The target is a transporter from Nitrosomonadales, or possibly one domain of it: MGDIKKTASLPSLEGITLEVIVTRLSESMGWEAMAAVVPVRCFTHDPSIKSSLKFLRRTPWARKKVEQLYLQQAQGSVESDFSYRDRH

The starting binder is a nanobody, numbered here sequentially along the chain and not by an antibody scheme: QVQLVESGGGLVQAGGSLTLSCVASGRTSSINVMGWFRQAPGKEREFVAAIRLSDGSTNYADSVKGRFTISRDDAKNTVYLQMNSLKPEETAVYYCAASVYPYLYTDEEVYAYWGQGTQVTVSS

The site comprises the target's helical residues V37, R41, C42, T44, F55, R58, W61 and K65 and loop residues V38, P39, V40 and T59. The nanobody meets it mainly through CDR3, with framework W114 lying against target R41 and framework R45 bringing a like charge near it. Every structure and binding effect described here is predicted by computation, and none is measured.

The first variant combines Y to A at position 101 with V to I at position 110, both in CDR3, and scores far below the starting design. Binder Y101 lies against target P39, V40, W61 and K65 and hydrogen-bonds to the P39 backbone, while V110 touches F55 and W61. The variant has no reliable pose. Losing the ring is a plausible cause, but the edits cannot be separated.

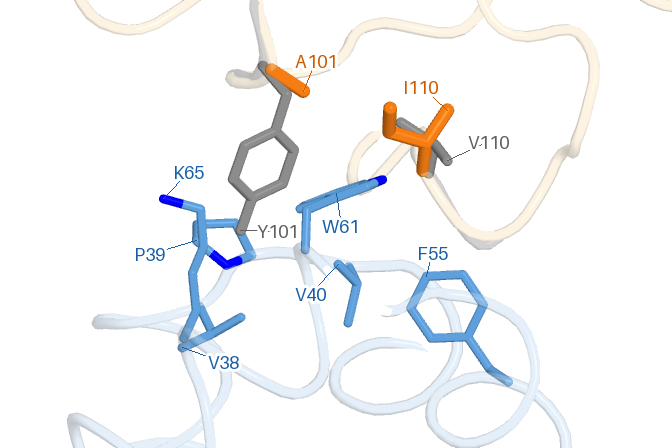
Y to A at 101 and V to I at 110, overlaid on the earlier pose near target P39, F55 and W61, with old side chains gray, new ones orange and target residues blue. Throughout, dashed lines are the polar contacts of just the one model drawn; the description keeps to bonds found in a majority of the models.

Pairing Y to W at position 101 with Y to F at position 111 underperforms the starting design in silico. Again the binder cannot be placed with confidence. Since Y111 only grazes target R41, suspicion falls on the tryptophan, which is aromatic but may be too bulky for the tyrosine's place.

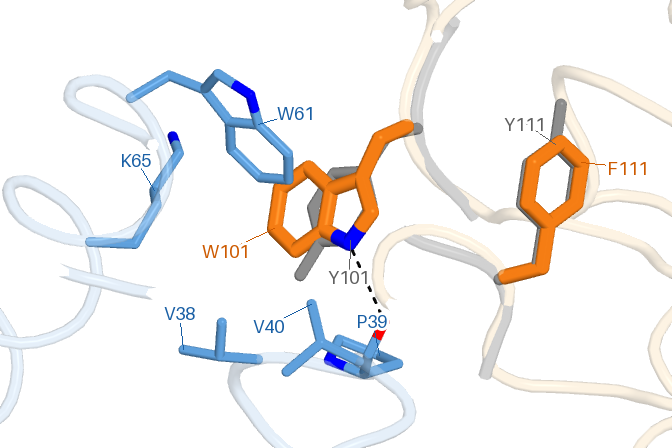
Y to W at 101 and Y to F at 111, near target P39, V40, W61 and K65.

With L to E at position 104 and T to S at position 106, the predicted effect is strongly positive, and both edits are carried forward. Neither CDR3 position holds a steady contact before or after. Binder Y105 even loses its packing on target W61, and E108 its salt bridge to R41, so the contacts do not explain the gain.

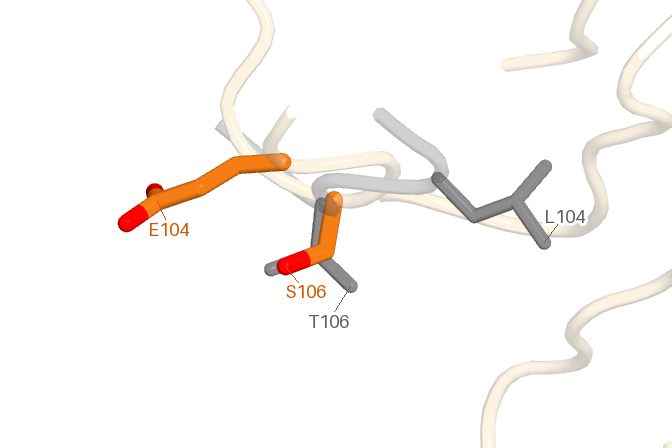
L to E at 104 and T to S at 106, with the old binder overlaid on the new pose and no target residue near enough to draw.

V to F at position 110 scores below the best design so far. The valine touches both target F55 and W61, whereas phenylalanine reaches only W61. The larger ring probably fits poorly beside these aromatic side chains.

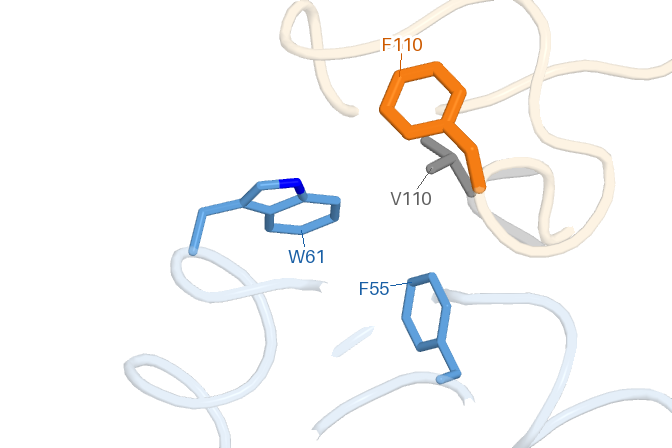
V to F at 110, beside target F55 and W61.

A variant with Y to R at position 101 and Y to F at position 111 underperforms heavily in silico. Of the tyrosine's packing on target P39, V40, W61 and K65, arginine retains only W61, and it brings a positive charge close to K65. F111 grazes R41 as Y111 does. Binder Y103 also leaves W61, while E109 loses its packing on R41 and its hydrogen bond to the C42 backbone. Lost packing and repulsion at 101 seem the likelier causes.

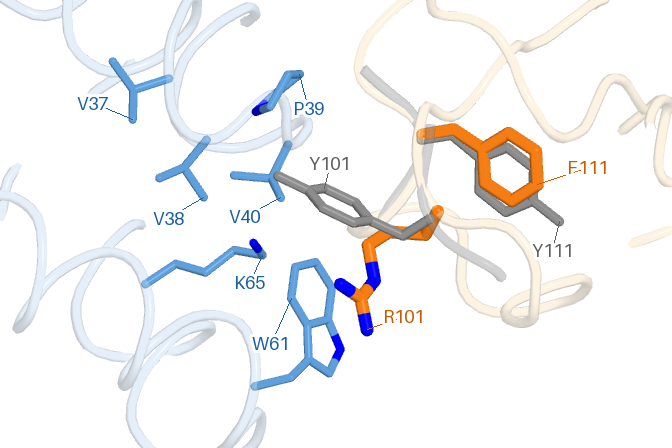
Y to R at 101 and Y to F at 111, near target P39, V40, W61 and K65.

For Y to N at position 101 alone, the predicted effect is strongly negative. Asparagine keeps only the contact with target W61, and binder Y103 again loses its hold on that residue. A neutral replacement is thus costly too, which suggests that the ring's broad packing matters and may help position Y103.

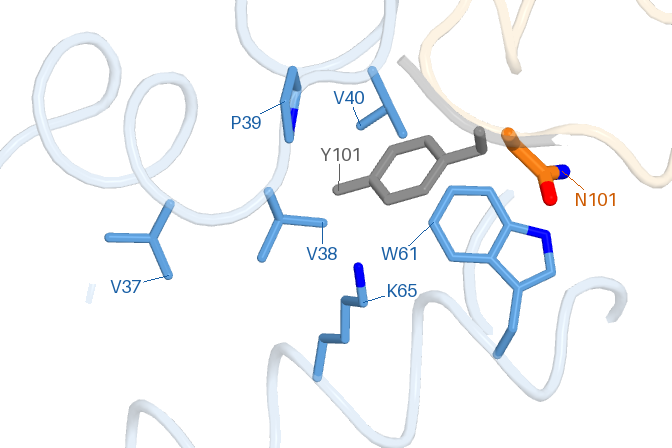
Y to N at 101, near target P39, V40, W61 and K65.

E to S at position 109, together with Y to W at position 111, scores far below the best design so far. Binder E109 makes a backbone-to-backbone hydrogen bond with target R41, packs against R41 and F55, and hydrogen-bonds to the C42 backbone. No dependable pose emerges for the variant. Serine may be too short to supply that packing, although the added bulk at 111 could also be responsible.

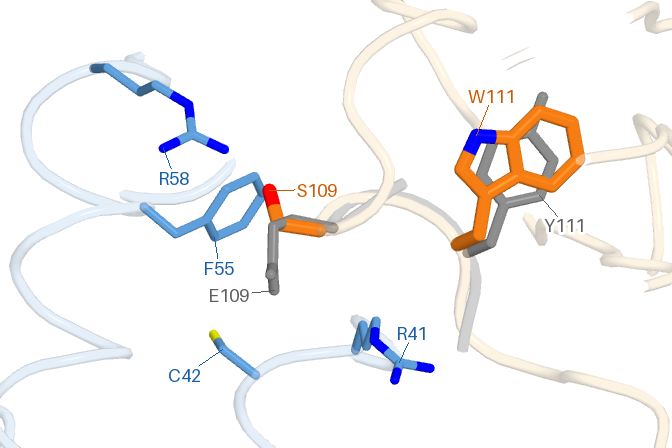
E to S at 109 and Y to W at 111, overlaid on the earlier pose near target R41, C42, F55 and R58.

P to E at position 102 outperforms the best design so far in silico and is retained. Neither residue steadily touches the target, and neighboring Y101 gives up its packing on target V40, so the contacts offer no explanation. Removing proline may free the CDR3 backbone, or the added negative charge may suit a site bearing R41, R58 and K65.

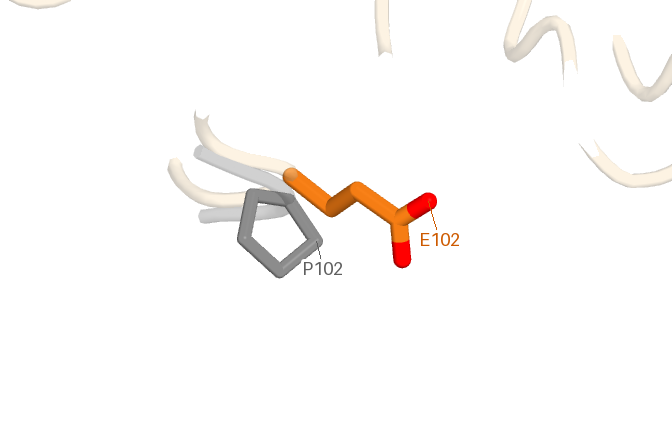
P to E at 102, with no target residue near enough to draw.

The next variant carries Y to V at position 101, E to Q at 108, Y to E at 111 and A to V at 112, and its predicted effect is strongly negative. Binder E108 and Y111 are marginal to the interface, but Y101 packs on target P39, W61 and K65, and A112 sits against P39 and V40 with a backbone hydrogen bond to T44. The variant's pose is uncertain. Losing Y101 might suffice to explain the result, though no edit is isolated.

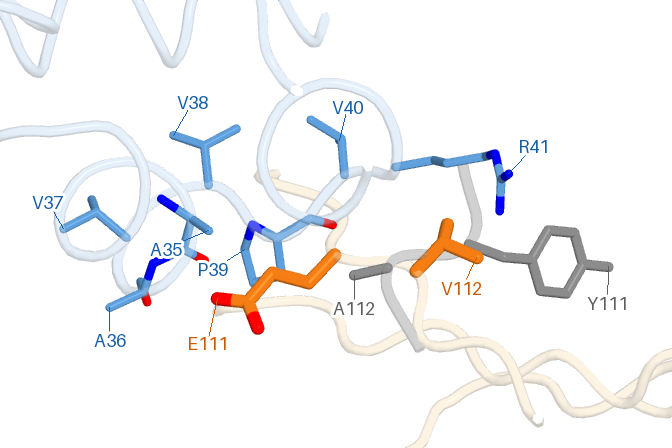
A to V at 112 and Y to E at 111, overlaid on the earlier pose near target P39, V40 and R41.

T to P at position 58, in CDR2, scores level with the best design so far and is not adopted. Neither side chain makes a lasting target contact, consistent with a position that contributes little to this interface.

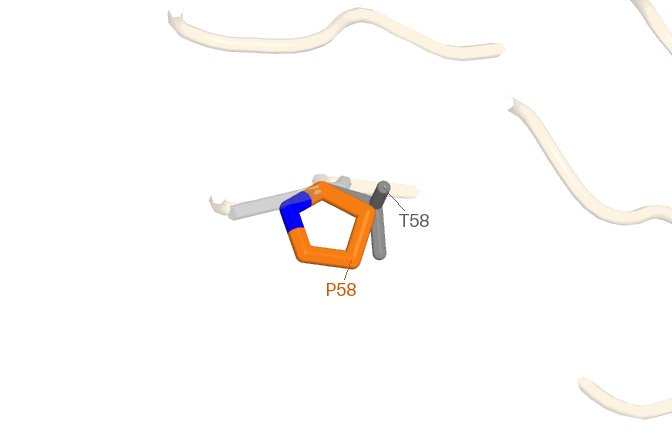
T to P at 58, with no target residue near enough to draw.

Combining N to K at position 32 and V to I at 33, in CDR1, with S to N at 99 and V to A at 110, in CDR3, scores above the best design so far. All four edits are kept. Positions 32, 33 and 99 have no steady contacts in either design, and A110 preserves the valine's packing on target W61. Binder E104 now packs against W61 and hydrogen-bonds to it, while Y103 gains K65. The smaller residue at 110 may let the loop settle closer, but no single edit can be credited.

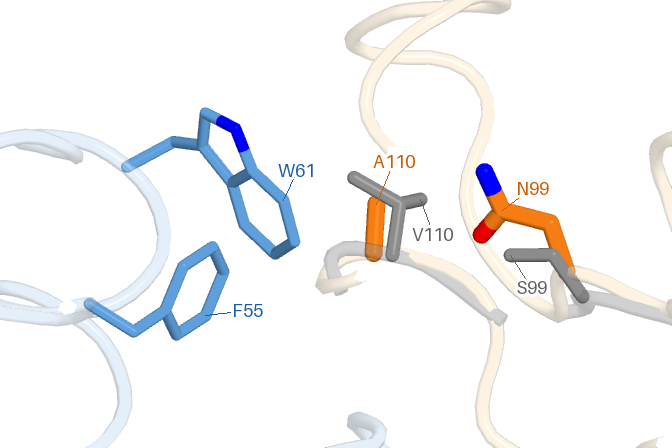
V to A at 110 and S to N at 99, with target F55 and W61.

A variant with E to L at position 104, E to D at 109, A to V at 110 and A to P at 112 underperforms by a wide margin in silico. L104 loses the glutamate's hold on target W61. D109 keeps the backbone bond to R41 and the contact with F55, and gains a salt bridge to R58, but no longer packs on R41. V110 adds F55, and P112 keeps the alanine's contacts.

Elsewhere, binder Y101 regains V40 and its hydrogen bond to the P39 backbone, and Y105 hydrogen-bonds to W61. However, Y101 leaves K65, and Y103 leaves both W61 and K65. The new contacts apparently do not compensate for these losses.

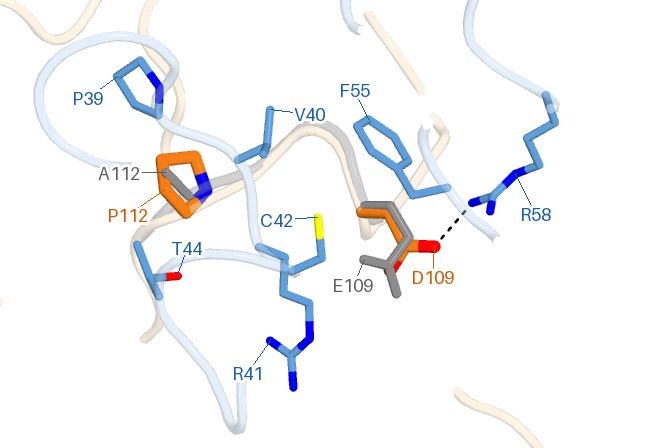
E to D at 109 and A to P at 112, near target P39, V40, R41, T44, F55 and R58.

On its own, A to P at position 112 has a negative predicted effect. Packing on target P39 and V40 and the backbone hydrogen bond to T44 all persist, so the contacts do not reveal why. Proline may strain the end of CDR3, and could account for part of the preceding variant's drop.

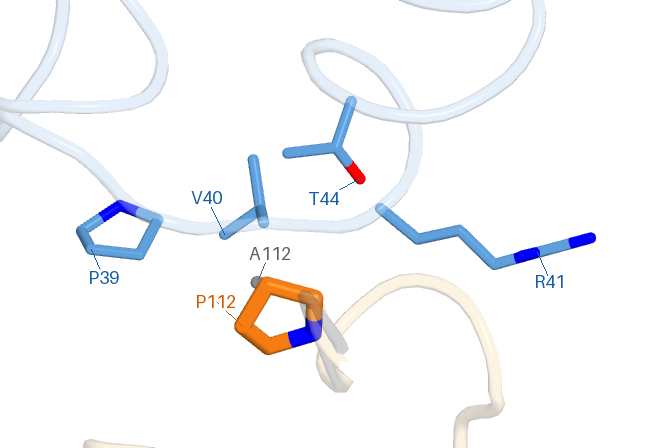
A to P at 112, near target P39, V40, R41 and T44.

Y to M at position 101 with A to Q at position 112 scores far below the best design so far. Both edits alter residues that rest on target P39, and no trustworthy pose results. Flexible methionine may be a poor substitute for a flat ring, and glutamine may crowd the space that alanine fills.

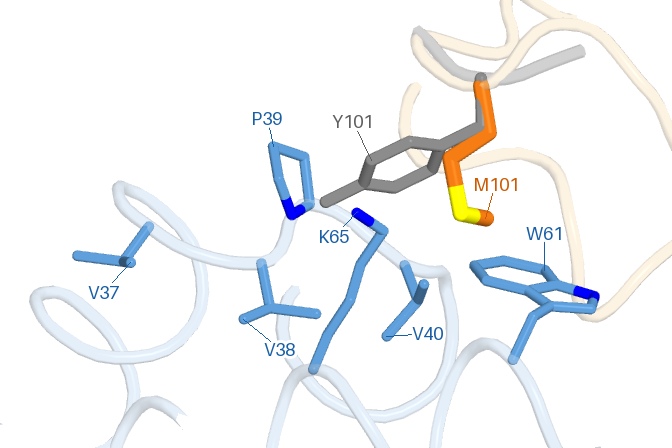
Y to M at 101, overlaid on the earlier pose near target P39, V40, W61 and K65.

The predicted effect of Y to W at position 113 is neutral, and the tyrosine stays. Y113 only brushes target P39, whereas tryptophan packs on T44. This edge of the interface seems to accept a larger ring without rewarding it.

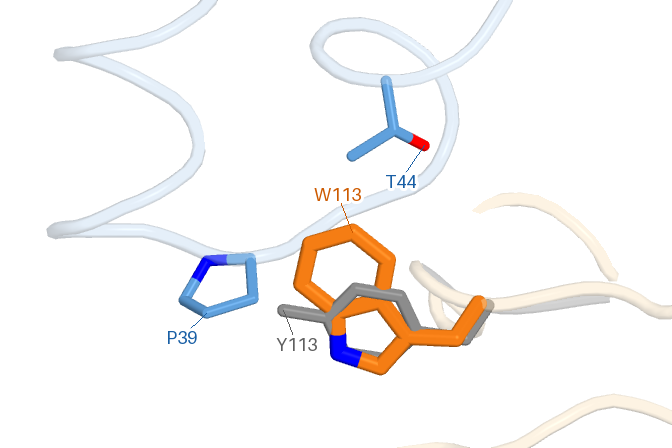
Y to W at 113, near target P39 and T44.

Y to S at position 101 sharply underperforms the best design so far in silico, and yields no confident placement. Serine has a hydroxyl but no ring to span target P39, W61 and K65. As with asparagine, the result suggests that polarity cannot replace the tyrosine's shape.

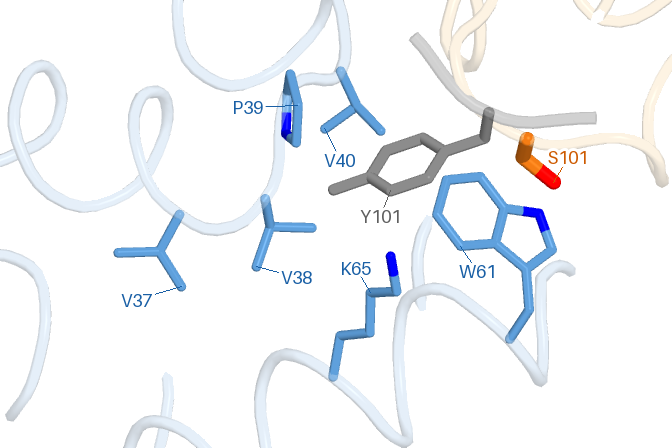
Y to S at 101, overlaid on the earlier pose near target P39, V40, W61 and K65.

The best design overall carries K32, I33, N99, E102, E104, S106 and A110, scores far above the start, and has a confidently predicted interface: QVQLVESGGGLVQAGGSLTLSCVASGRTSSIKIMGWFRQAPGKEREFVAAIRLSDGSTNYADSVKGRFTISRDDAKNTVYLQMNSLKPEETAVYYCAANVYEYEYSDEEAYAYWGQGTQVTVSS

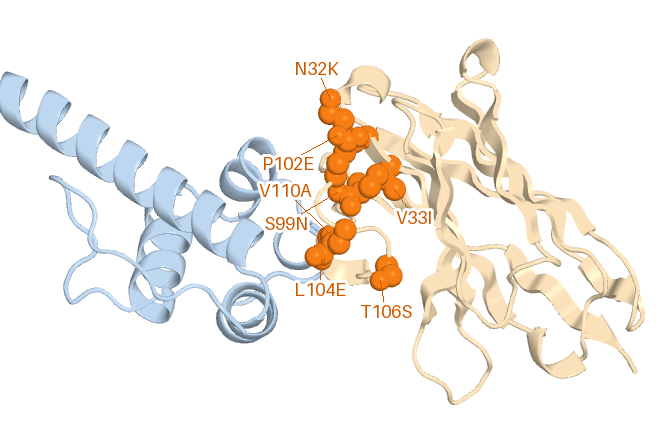
The whole final complex, with the target pale blue, the binder pale orange and side chains that differ from the start as orange spheres.

Against this target, the predictions favor a CDR3 that covers P39, W61 and K65 while pairing with the backbone of R41. Tyrosine at binder position 101 is the clearest preference, since every variant replacing it scores lower. Y103 extends the aromatic cover over W61 and K65, and V100 rests on P39. The favored design also has a long acidic side chain at 109, packed on target R41 and F55, a salt bridge from D107 to R58, and W114 against R41. Glutamate is favored at 102 without direct contact, while E104, which engages W61, and the small A110 are supported only in combination with other edits. Alanine suits position 112, against target P39 and V40. The predictions argue against small polar residues at 101, phenylalanine at 110 and proline at 112, and less directly against a positive charge beside target K65 or a shorter side chain at 109.